# Replacements in a nanobody designed against PTS lactose/cellobiose transporter subunit IIA

The target is PTS lactose/cellobiose transporter subunit IIA from Erysipelotrichales.

Target sequence: MEQSEAVCFQMIASIGEATACYMEALETAKNGDFVKAGLLIQQGEQNALSCHREHATLLSAMANHEKIEISLLLMHAEDQMMNGEMIKLMVKELIEVYQTIKA

Starting nanobody, numbered sequentially along the chain: QVQLVESGGGLVQVGGSLRLSCVVSGSSVNLIILGWYRQAPGKRREMVADIYDSGVTEYAGSVKGRFTISRDNAKKTSYLQMNNVKPEDTGVYYCRLLSSGDYWGQGTQVTVSS

Folding the sequences together gives this model.
Amino acid sequence: MEQSEAVCFQMIASIGEATACYMEALETAKNGDFVKAGLLIQQGEQNALSCHREHATLLSAMANHEKIEISLLLMHAEDQMMNGEMIKLMVKELIEVYQTIKA
Amino acid sequence: QVQLVESGGGLVQVGGSLRLSCVVSGSSVNLIILGWYRQAPGKRREMVADIYDSGVTEYAGSVKGRFTISRDNAKKTSYLQMNNVKPEDTGVYYCRLLSSGDYWGQGTQVTVSS
Repeated sequence: MEQSEAVCFQMIASIGEATACYMEALETAKNGDFVKAGLLIQQGEQNALSCHREHATLLSAMANHEKIEISLLLMHAEDQMMNGEMIKLMVKELIEVYQTIKA
Repeated sequence: QVQLVESGGGLVQVGGSLRLSCVVSGSSVNLIILGWYRQAPGKRREMVADIYDSGVTEYAGSVKGRFTISRDNAKKTSYLQMNNVKPEDTGVYYCRLLSSGDYWGQGTQVTVSS
């Protein structure tokens, strides 16, 4: 297994965990527990930072003139990484809406 | 368009402290993650610290407990407080921004002398 393949799988796993945290945070906020929802967002962000750290190993390899093969797995990992950031953005906005409604 | 400007690099004695700053300027940008990376002579560029707009952080194991990353969202600035520096901290320090894309600064040299 190539080093870049392992990085891609780790990225997908990490951002998957982050996204799960964000979706749980939204559900928690819908039930009125905004403190727990905030903690779940932070937990998700910790997992997302791990994903971005793994992505940086690919960037570092490029700086050392190593070839990075473009594959469907790499494109999938990139897509999941960015989707996780967009999901977080939307979840945070929706939580604010629920805070306003329930205030 | 988007520019990252590092400052605060220089010569520092072993055990000393140094504070790096990175100011983000340009068009309206969403500053998702601000980070610091470094490249030592003969080594690969490596992550030092990252911080989300929320304040959630991650550190490389080699700097944990000695370095602190922070950010001022209003000033679009990140800071790396480097304490108890060691010779292995010598290198070029790059500011990184994750926004709609990945952006890097020019780098600032940090040299730890004994």

All structures and binding outcomes here are computed predictions, with no measured affinities behind them.

## Round 1: S54H+L98N

With S54H in CDR2 and L98N in CDR3, predicted binding is reduced. In the parent sequence, S54 hydrogen-bonds to target E45 and L98 rests against target H52. The variant cannot be placed reliably on the target, so its contacts are unknown. Either the bulkier histidine or the loss of a hydrophobic side chain could be responsible.

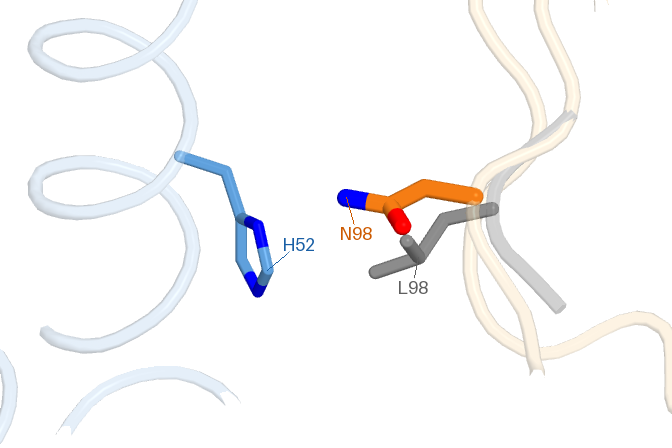
L98N near target H52, with the variant overlaid on the parent pose, the old side chain gray, the new one orange and target residues blue. Only one of the repeated predictions is pictured each time, with dashes for its possible hydrogen bonds; the text goes by what most predictions agree on, which may be fewer bonds.

## Round 2: Y52N+T57F

The CDR2 pair Y52N+T57F improves predicted binding and is carried forward. Binder Y52 lies against target E45, A48, L49 and E85 and hydrogen-bonds to E85, whereas N52 only grazes target E45 and K88. Binder T57 makes a backbone hydrogen bond to target Q46, while F57 just brushes Q46 and L49.

Elsewhere, binder S54 gains a hydrogen bond to target K92, and the backbone of binder R45 loses one to target S60. These sparser contacts do not explain the gain, and neither replacement can be credited separately.

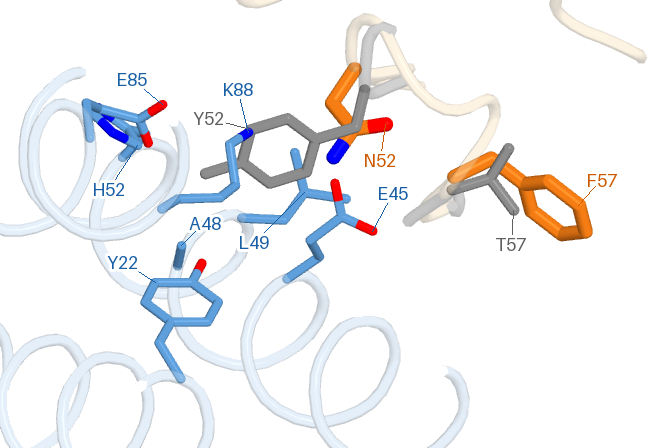
Y52N+T57F with target residues including E45, A48, L49, E85 and K88.

## Round 3: I32Y

Predicted binding is improved by I32Y in CDR1, which joins the parent sequence. The isoleucine scarcely reaches target E85, but the tyrosine lies against it and hydrogen-bonds to both E85 and target K88. A hydroxyl that can donate and accept hydrogen bonds plausibly suits this pair of opposite charges.

Binder R44, the F57 backbone and E58 also gain hydrogen bonds, to target Q3, Q46 and S50 respectively. Binder D53 loses its salt bridge to target K88, and binder S54 its bond to target K92.

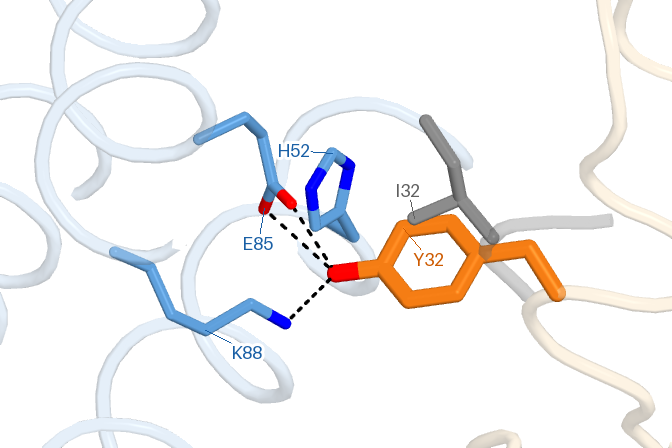
I32Y with target H52, E85 and K88.

## Round 4: L98I

L98I in CDR3 greatly reduces predicted binding. The leucine sits against target H52, while its isomer contacts target R53 and A56 instead. Binder Y32 gives up its packing against target E85 and its bond to K88, and hydrogen-bonds to target H52. Binder Y37 leaves target A56.

A new salt bridge from binder D50 to target R53 and a hydrogen bond from binder N52 to target E45 do not compensate. The pattern suggests that isoleucine's shape shifts the nanobody into a less favorable pose.

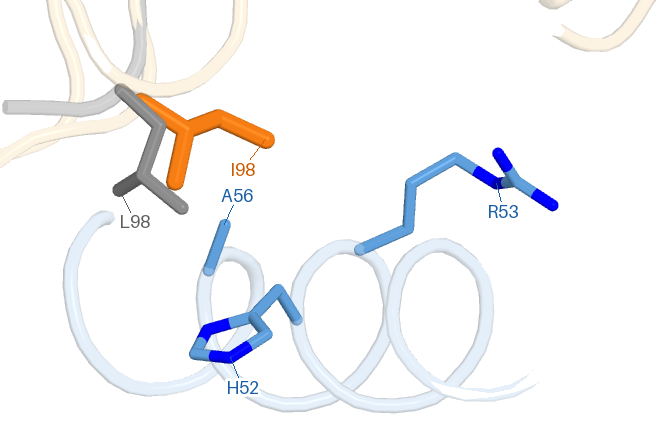
L98I with target H52, R53 and A56, the parent binder overlaid on the new pose.

## Round 5: D50N

D50N in CDR2 gives improved predicted binding, and the variant becomes the parent sequence. Both side chains lie against target L49, and the only other change is the loss of the hydrogen bond from binder E58 to target S50. The contacts do not account for the result. One possibility is that a neutral amide is cheaper to bury beside a leucine than a charged carboxylate of the same size.

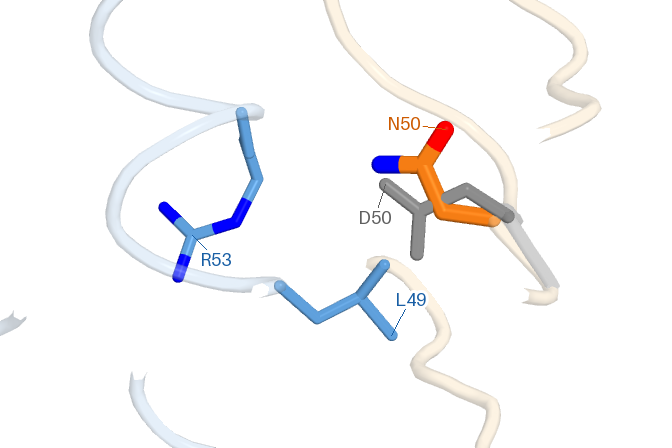
D50N with target L49 and R53.

## Round 6: Y32F

Predicted binding is sharply reduced by Y32F in CDR1. The phenylalanine still meets target E85 and also contacts target H52, but it cannot make the tyrosine's hydrogen bonds to E85 and K88. Binder S54 regains its bond to target K92 without rescuing the variant. Because only the hydroxyl is removed, the comparison suggests that this group supplies much of the tyrosine's value.

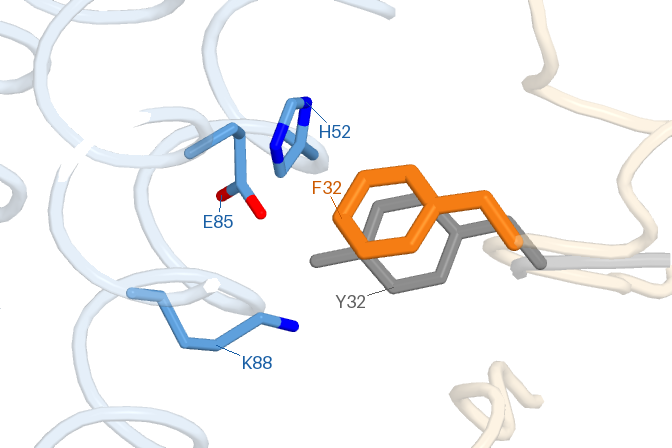
Y32F with target H52, E85 and K88.

## Round 7: N50H

N50H in CDR2 leaves predicted binding greatly reduced. The histidine keeps the asparagine's contact with target L49 and extends to target R53, while binder S54 bonds to target K92. No contact is lost, so the cause is not evident. The ring may be too large for the space beside L49.

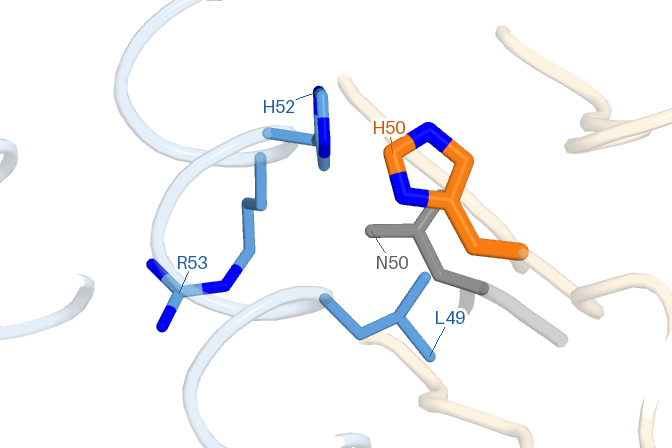
N50H with target L49, H52 and R53.

## Round 8: E58R

With E58R in CDR2, predicted binding is strongly reduced. The parent glutamate lies along target L49 and R53 and forms a salt bridge with R53. No dependable pose emerges for the variant. Reversing the charge would put one arginine next to another, likely turning attraction into repulsion.

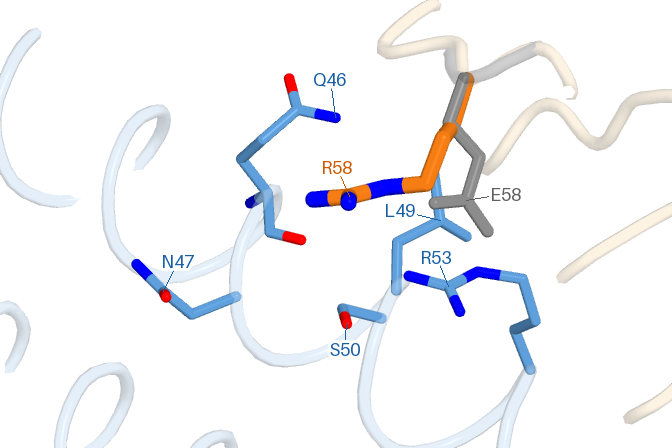
E58R overlaid on the parent pose, with target Q46, L49, S50 and R53.

## Round 9: R96P

R96P in CDR3 reduces predicted binding. The arginine rests on target A56, whereas the proline makes no lasting contact with the target. Binder Y32 loses its hydrogen bonds to target E85 and K88, and binder D102 leaves target L59, although binder N52 and S54 gain bonds to target E45 and K92. Proline restricts the backbone and lacks an amide hydrogen, so it may distort the base of CDR3 and alter how the nanobody sits.

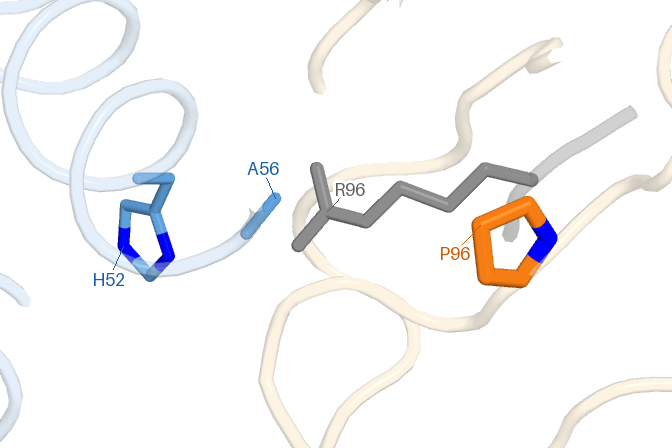
R96P with target H52 and A56.

## Round 10: E58D

Predicted binding is much reduced by E58D in CDR2. Like glutamate, aspartate contacts target L49 and R53 and forms the salt bridge with R53. Binder D102 loses target L59, while the binder's R45 backbone and S54 gain hydrogen bonds to target S60 and K92.

These exchanges do not readily explain so large a drop. The shorter side chain may hold the salt bridge only by drawing the nanobody slightly out of position.

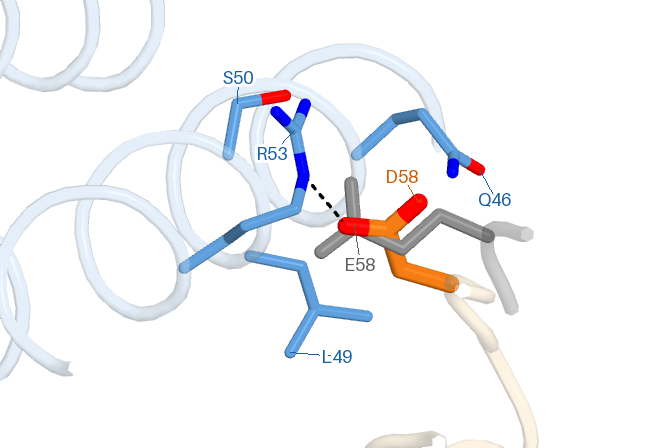
E58D with target Q46, L49, S50 and R53.

## Round 11: V56T+E58F

Together, V56T+E58F in CDR2 greatly reduce predicted binding. In the parent sequence, V56 sits against target E45 and Q46, and E58 pairs with target R53. The variant's placement is too uncertain to assign contacts. Threonine makes a hydrophobic contact more polar and phenylalanine removes the charge needed for the salt bridge, but their effects cannot be separated.

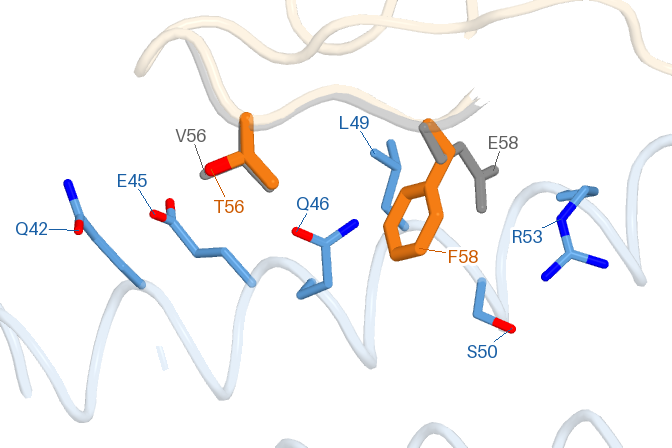
V56T+E58F overlaid on the parent pose, with target Q42, E45, Q46, L49 and R53.

## Round 12: Y32H

Y32H in CDR1 results in strongly reduced predicted binding. The histidine makes only glancing contact with target E85, and the tyrosine's hydrogen bonds to E85 and K88 disappear. Binder S54 again bonds to target K92. Histidine is both aromatic and polar, but it is probably too short to place a hydrogen-bonding group where the tyrosine hydroxyl sits.

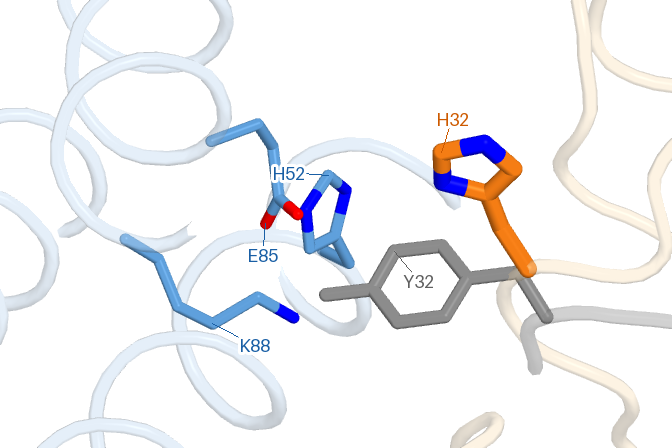
Y32H with target H52, E85 and K88.

## Round 13: N50W

For N50W in CDR2, predicted binding is greatly reduced. The parent asparagine fits against target L49, but the tryptophan variant has no well-defined pose. Although an indole could in principle pair well with leucine, this result and N50H both suggest that there is little room for a ring here.

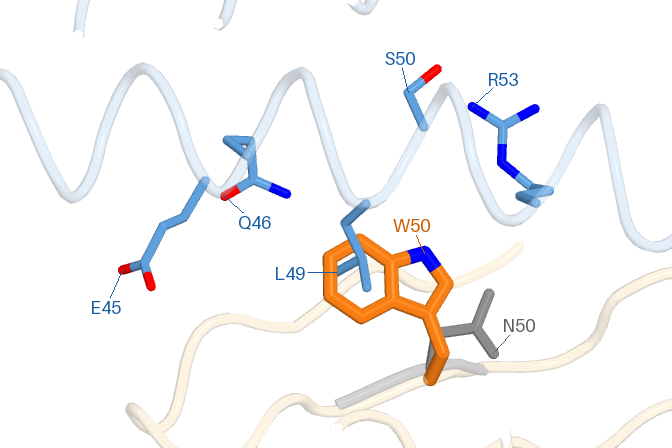
N50W overlaid on the parent pose, with target E45, Q46, L49 and R53.

## Round 14: Y32L+E58W

Predicted binding is sharply reduced when Y32L in CDR1 is combined with E58W in CDR2. Leucine cannot reproduce the tyrosine's hydrogen bonds to target E85 and K88, and tryptophan cannot form the glutamate's salt bridge with target R53. The variant is not docked with any certainty. Both losses are plausible causes, and their shares are unknown.

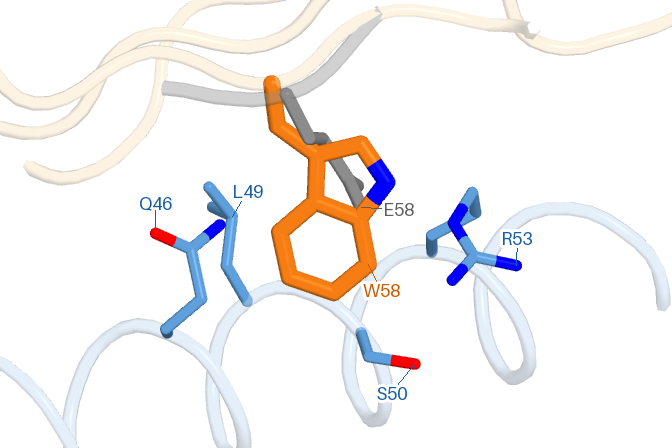
E58W overlaid on the parent pose, with target Q46, L49, S50 and R53.

## Round 15: E58G

E58G in CDR2 greatly reduces predicted binding, and the modelled pose is unreliable. Glycine removes both the carbon chain that lies against target L49 and R53 and the carboxylate that pairs with R53, and it may also loosen the backbone. Together with E58R and E58D, this suggests that the position needs glutamate's length as well as its charge.

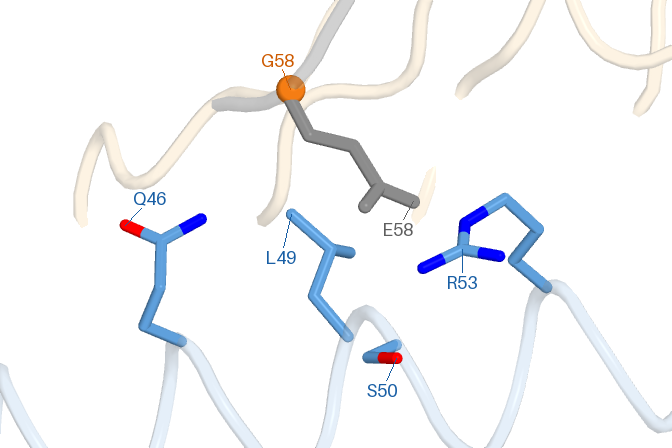
E58G overlaid on the parent pose, with target Q46, L49, S50 and R53.

## Round 16: N52H

With N52H in CDR2, predicted binding is much reduced. The parent asparagine only skims target E45 and L49, and the variant yields no trustworthy pose, so contacts offer little explanation. The ring may crowd binder Y32 or disturb the CDR2 loop. Size alone is an incomplete account, since the starting design holds a tyrosine here, albeit with different neighbors.

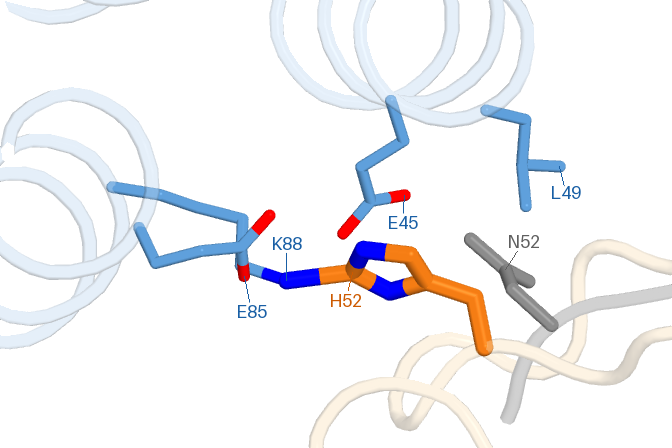
N52H with target E45, L49, E85 and K88.

## Round 17: V56Y

V56Y in CDR2 strongly reduces predicted binding. The compact valine nestles against target E45 and Q46, whereas the tyrosine variant cannot be positioned with confidence. A large ring probably does not fit where CDR2 comes this close to the target helix.

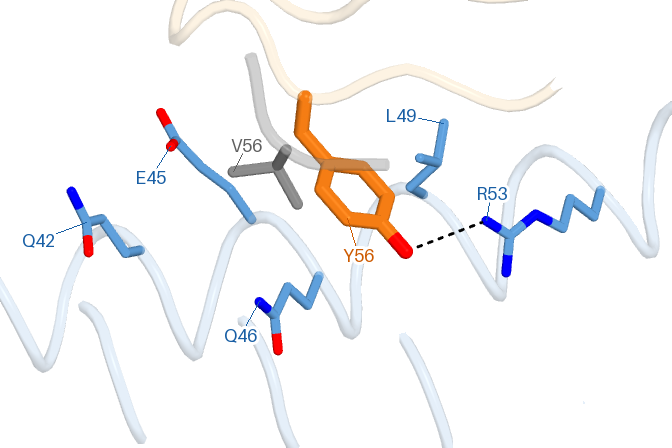
V56Y with target Q42, E45, Q46, L49 and R53.

## Round 18: I33L+N52Q

Predicted binding is greatly reduced by I33L in CDR1 together with N52Q in CDR2. In the parent sequence, I33 lies against target L49 and H52, while N52 makes light contact with target E45 and L49. The variant's pose is unresolved. Both replacements preserve chemical character, which points to a sensitivity to branching or length, though neither is tested alone.

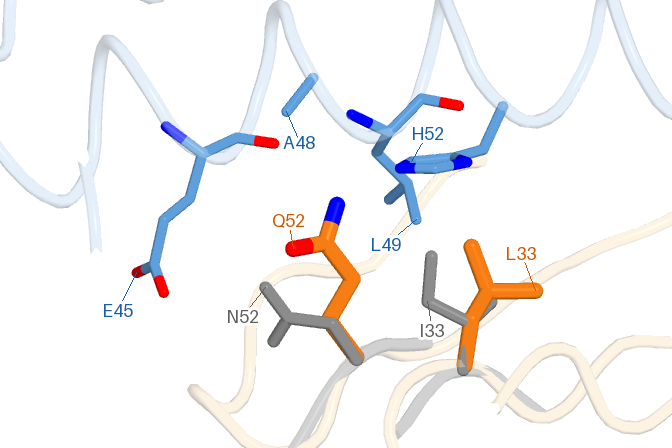
I33L+N52Q overlaid on the parent pose, with target E45, A48, L49 and H52.

## Round 19: L98V

L98V in CDR3 improves predicted binding and is retained. Like leucine, the valine sits against target H52. Binder R96 gains a hydrogen bond to the backbone of that histidine, and framework W104 comes to rest on target A56. The smaller side chain may let this region settle closer to the helix. Isoleucine shares valine's branching but fares much worse, so its extra carbon may be what spoils the fit.

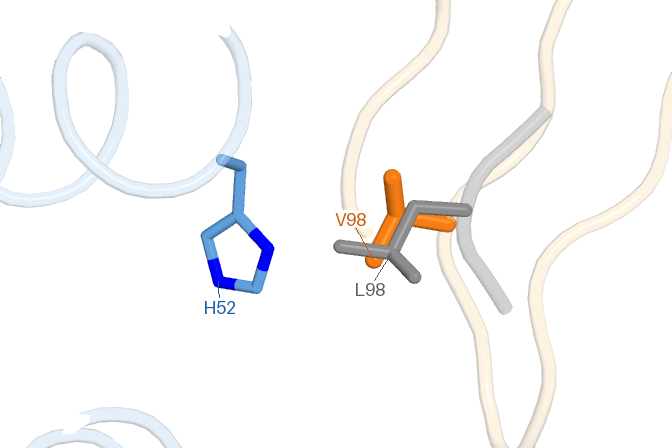
L98V with target H52.

## The resulting design

The best design overall carries I32Y+D50N+Y52N+T57F+L98V. Its predicted binding is greatly improved over the starting nanobody, and its interface is modelled with confidence.

Final sequence: QVQLVESGGGLVQVGGSLRLSCVVSGSSVNLYILGWYRQAPGKRREMVANINDSGVFEYAGSVKGRFTISRDNAKKTSYLQMNNVKPEDTGVYYCRLVSSGDYWGQGTQVTVSS

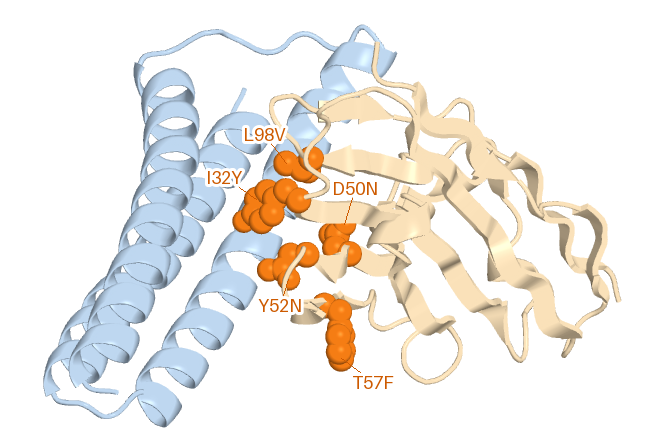
The whole final complex, with the target pale blue, the binder pale orange and the side chains that differ from the start as orange spheres.

## What the predictions favor

The site is largely helical, and the predictions favor specific polar partners for its charged residues. Binder position 32 calls for tyrosine, whose hydroxyl reaches target E85 and K88. Position 58 calls for glutamate, which lies along target L49 and pairs with R53.

Between these, compact side chains are preferred. Binder I33 covers target L49 and H52, V98 meets H52, and V56 fits against target Q42, E45 and Q46. Neutral asparagine is the best residue tried at binder position 50. It also appears at position 52, although its benefit there is not separated from that of F57, whose backbone bonds to target Q46.

In support, binder R96, Y37 and W104 gather around target A56, and binder D102 meets target L59. Binder M47 contacts target R53, binder R44 pairs with target E66, and binder S54 bonds to target E45 and K92. Binder D53 remains near the like charge of target E45, and no replacement tests it.

The predictions disfavor rings at binder positions 50 and 56, histidine at 52, proline at 96, isoleucine at 98, and every substitute tried for Y32 or E58. Chemical similarity is no safeguard, as Y32F, E58D and L98I show. An added hydrogen bond is also a poor guide by itself, since the one from binder S54 to target K92 appears with both improved and reduced predicted binding.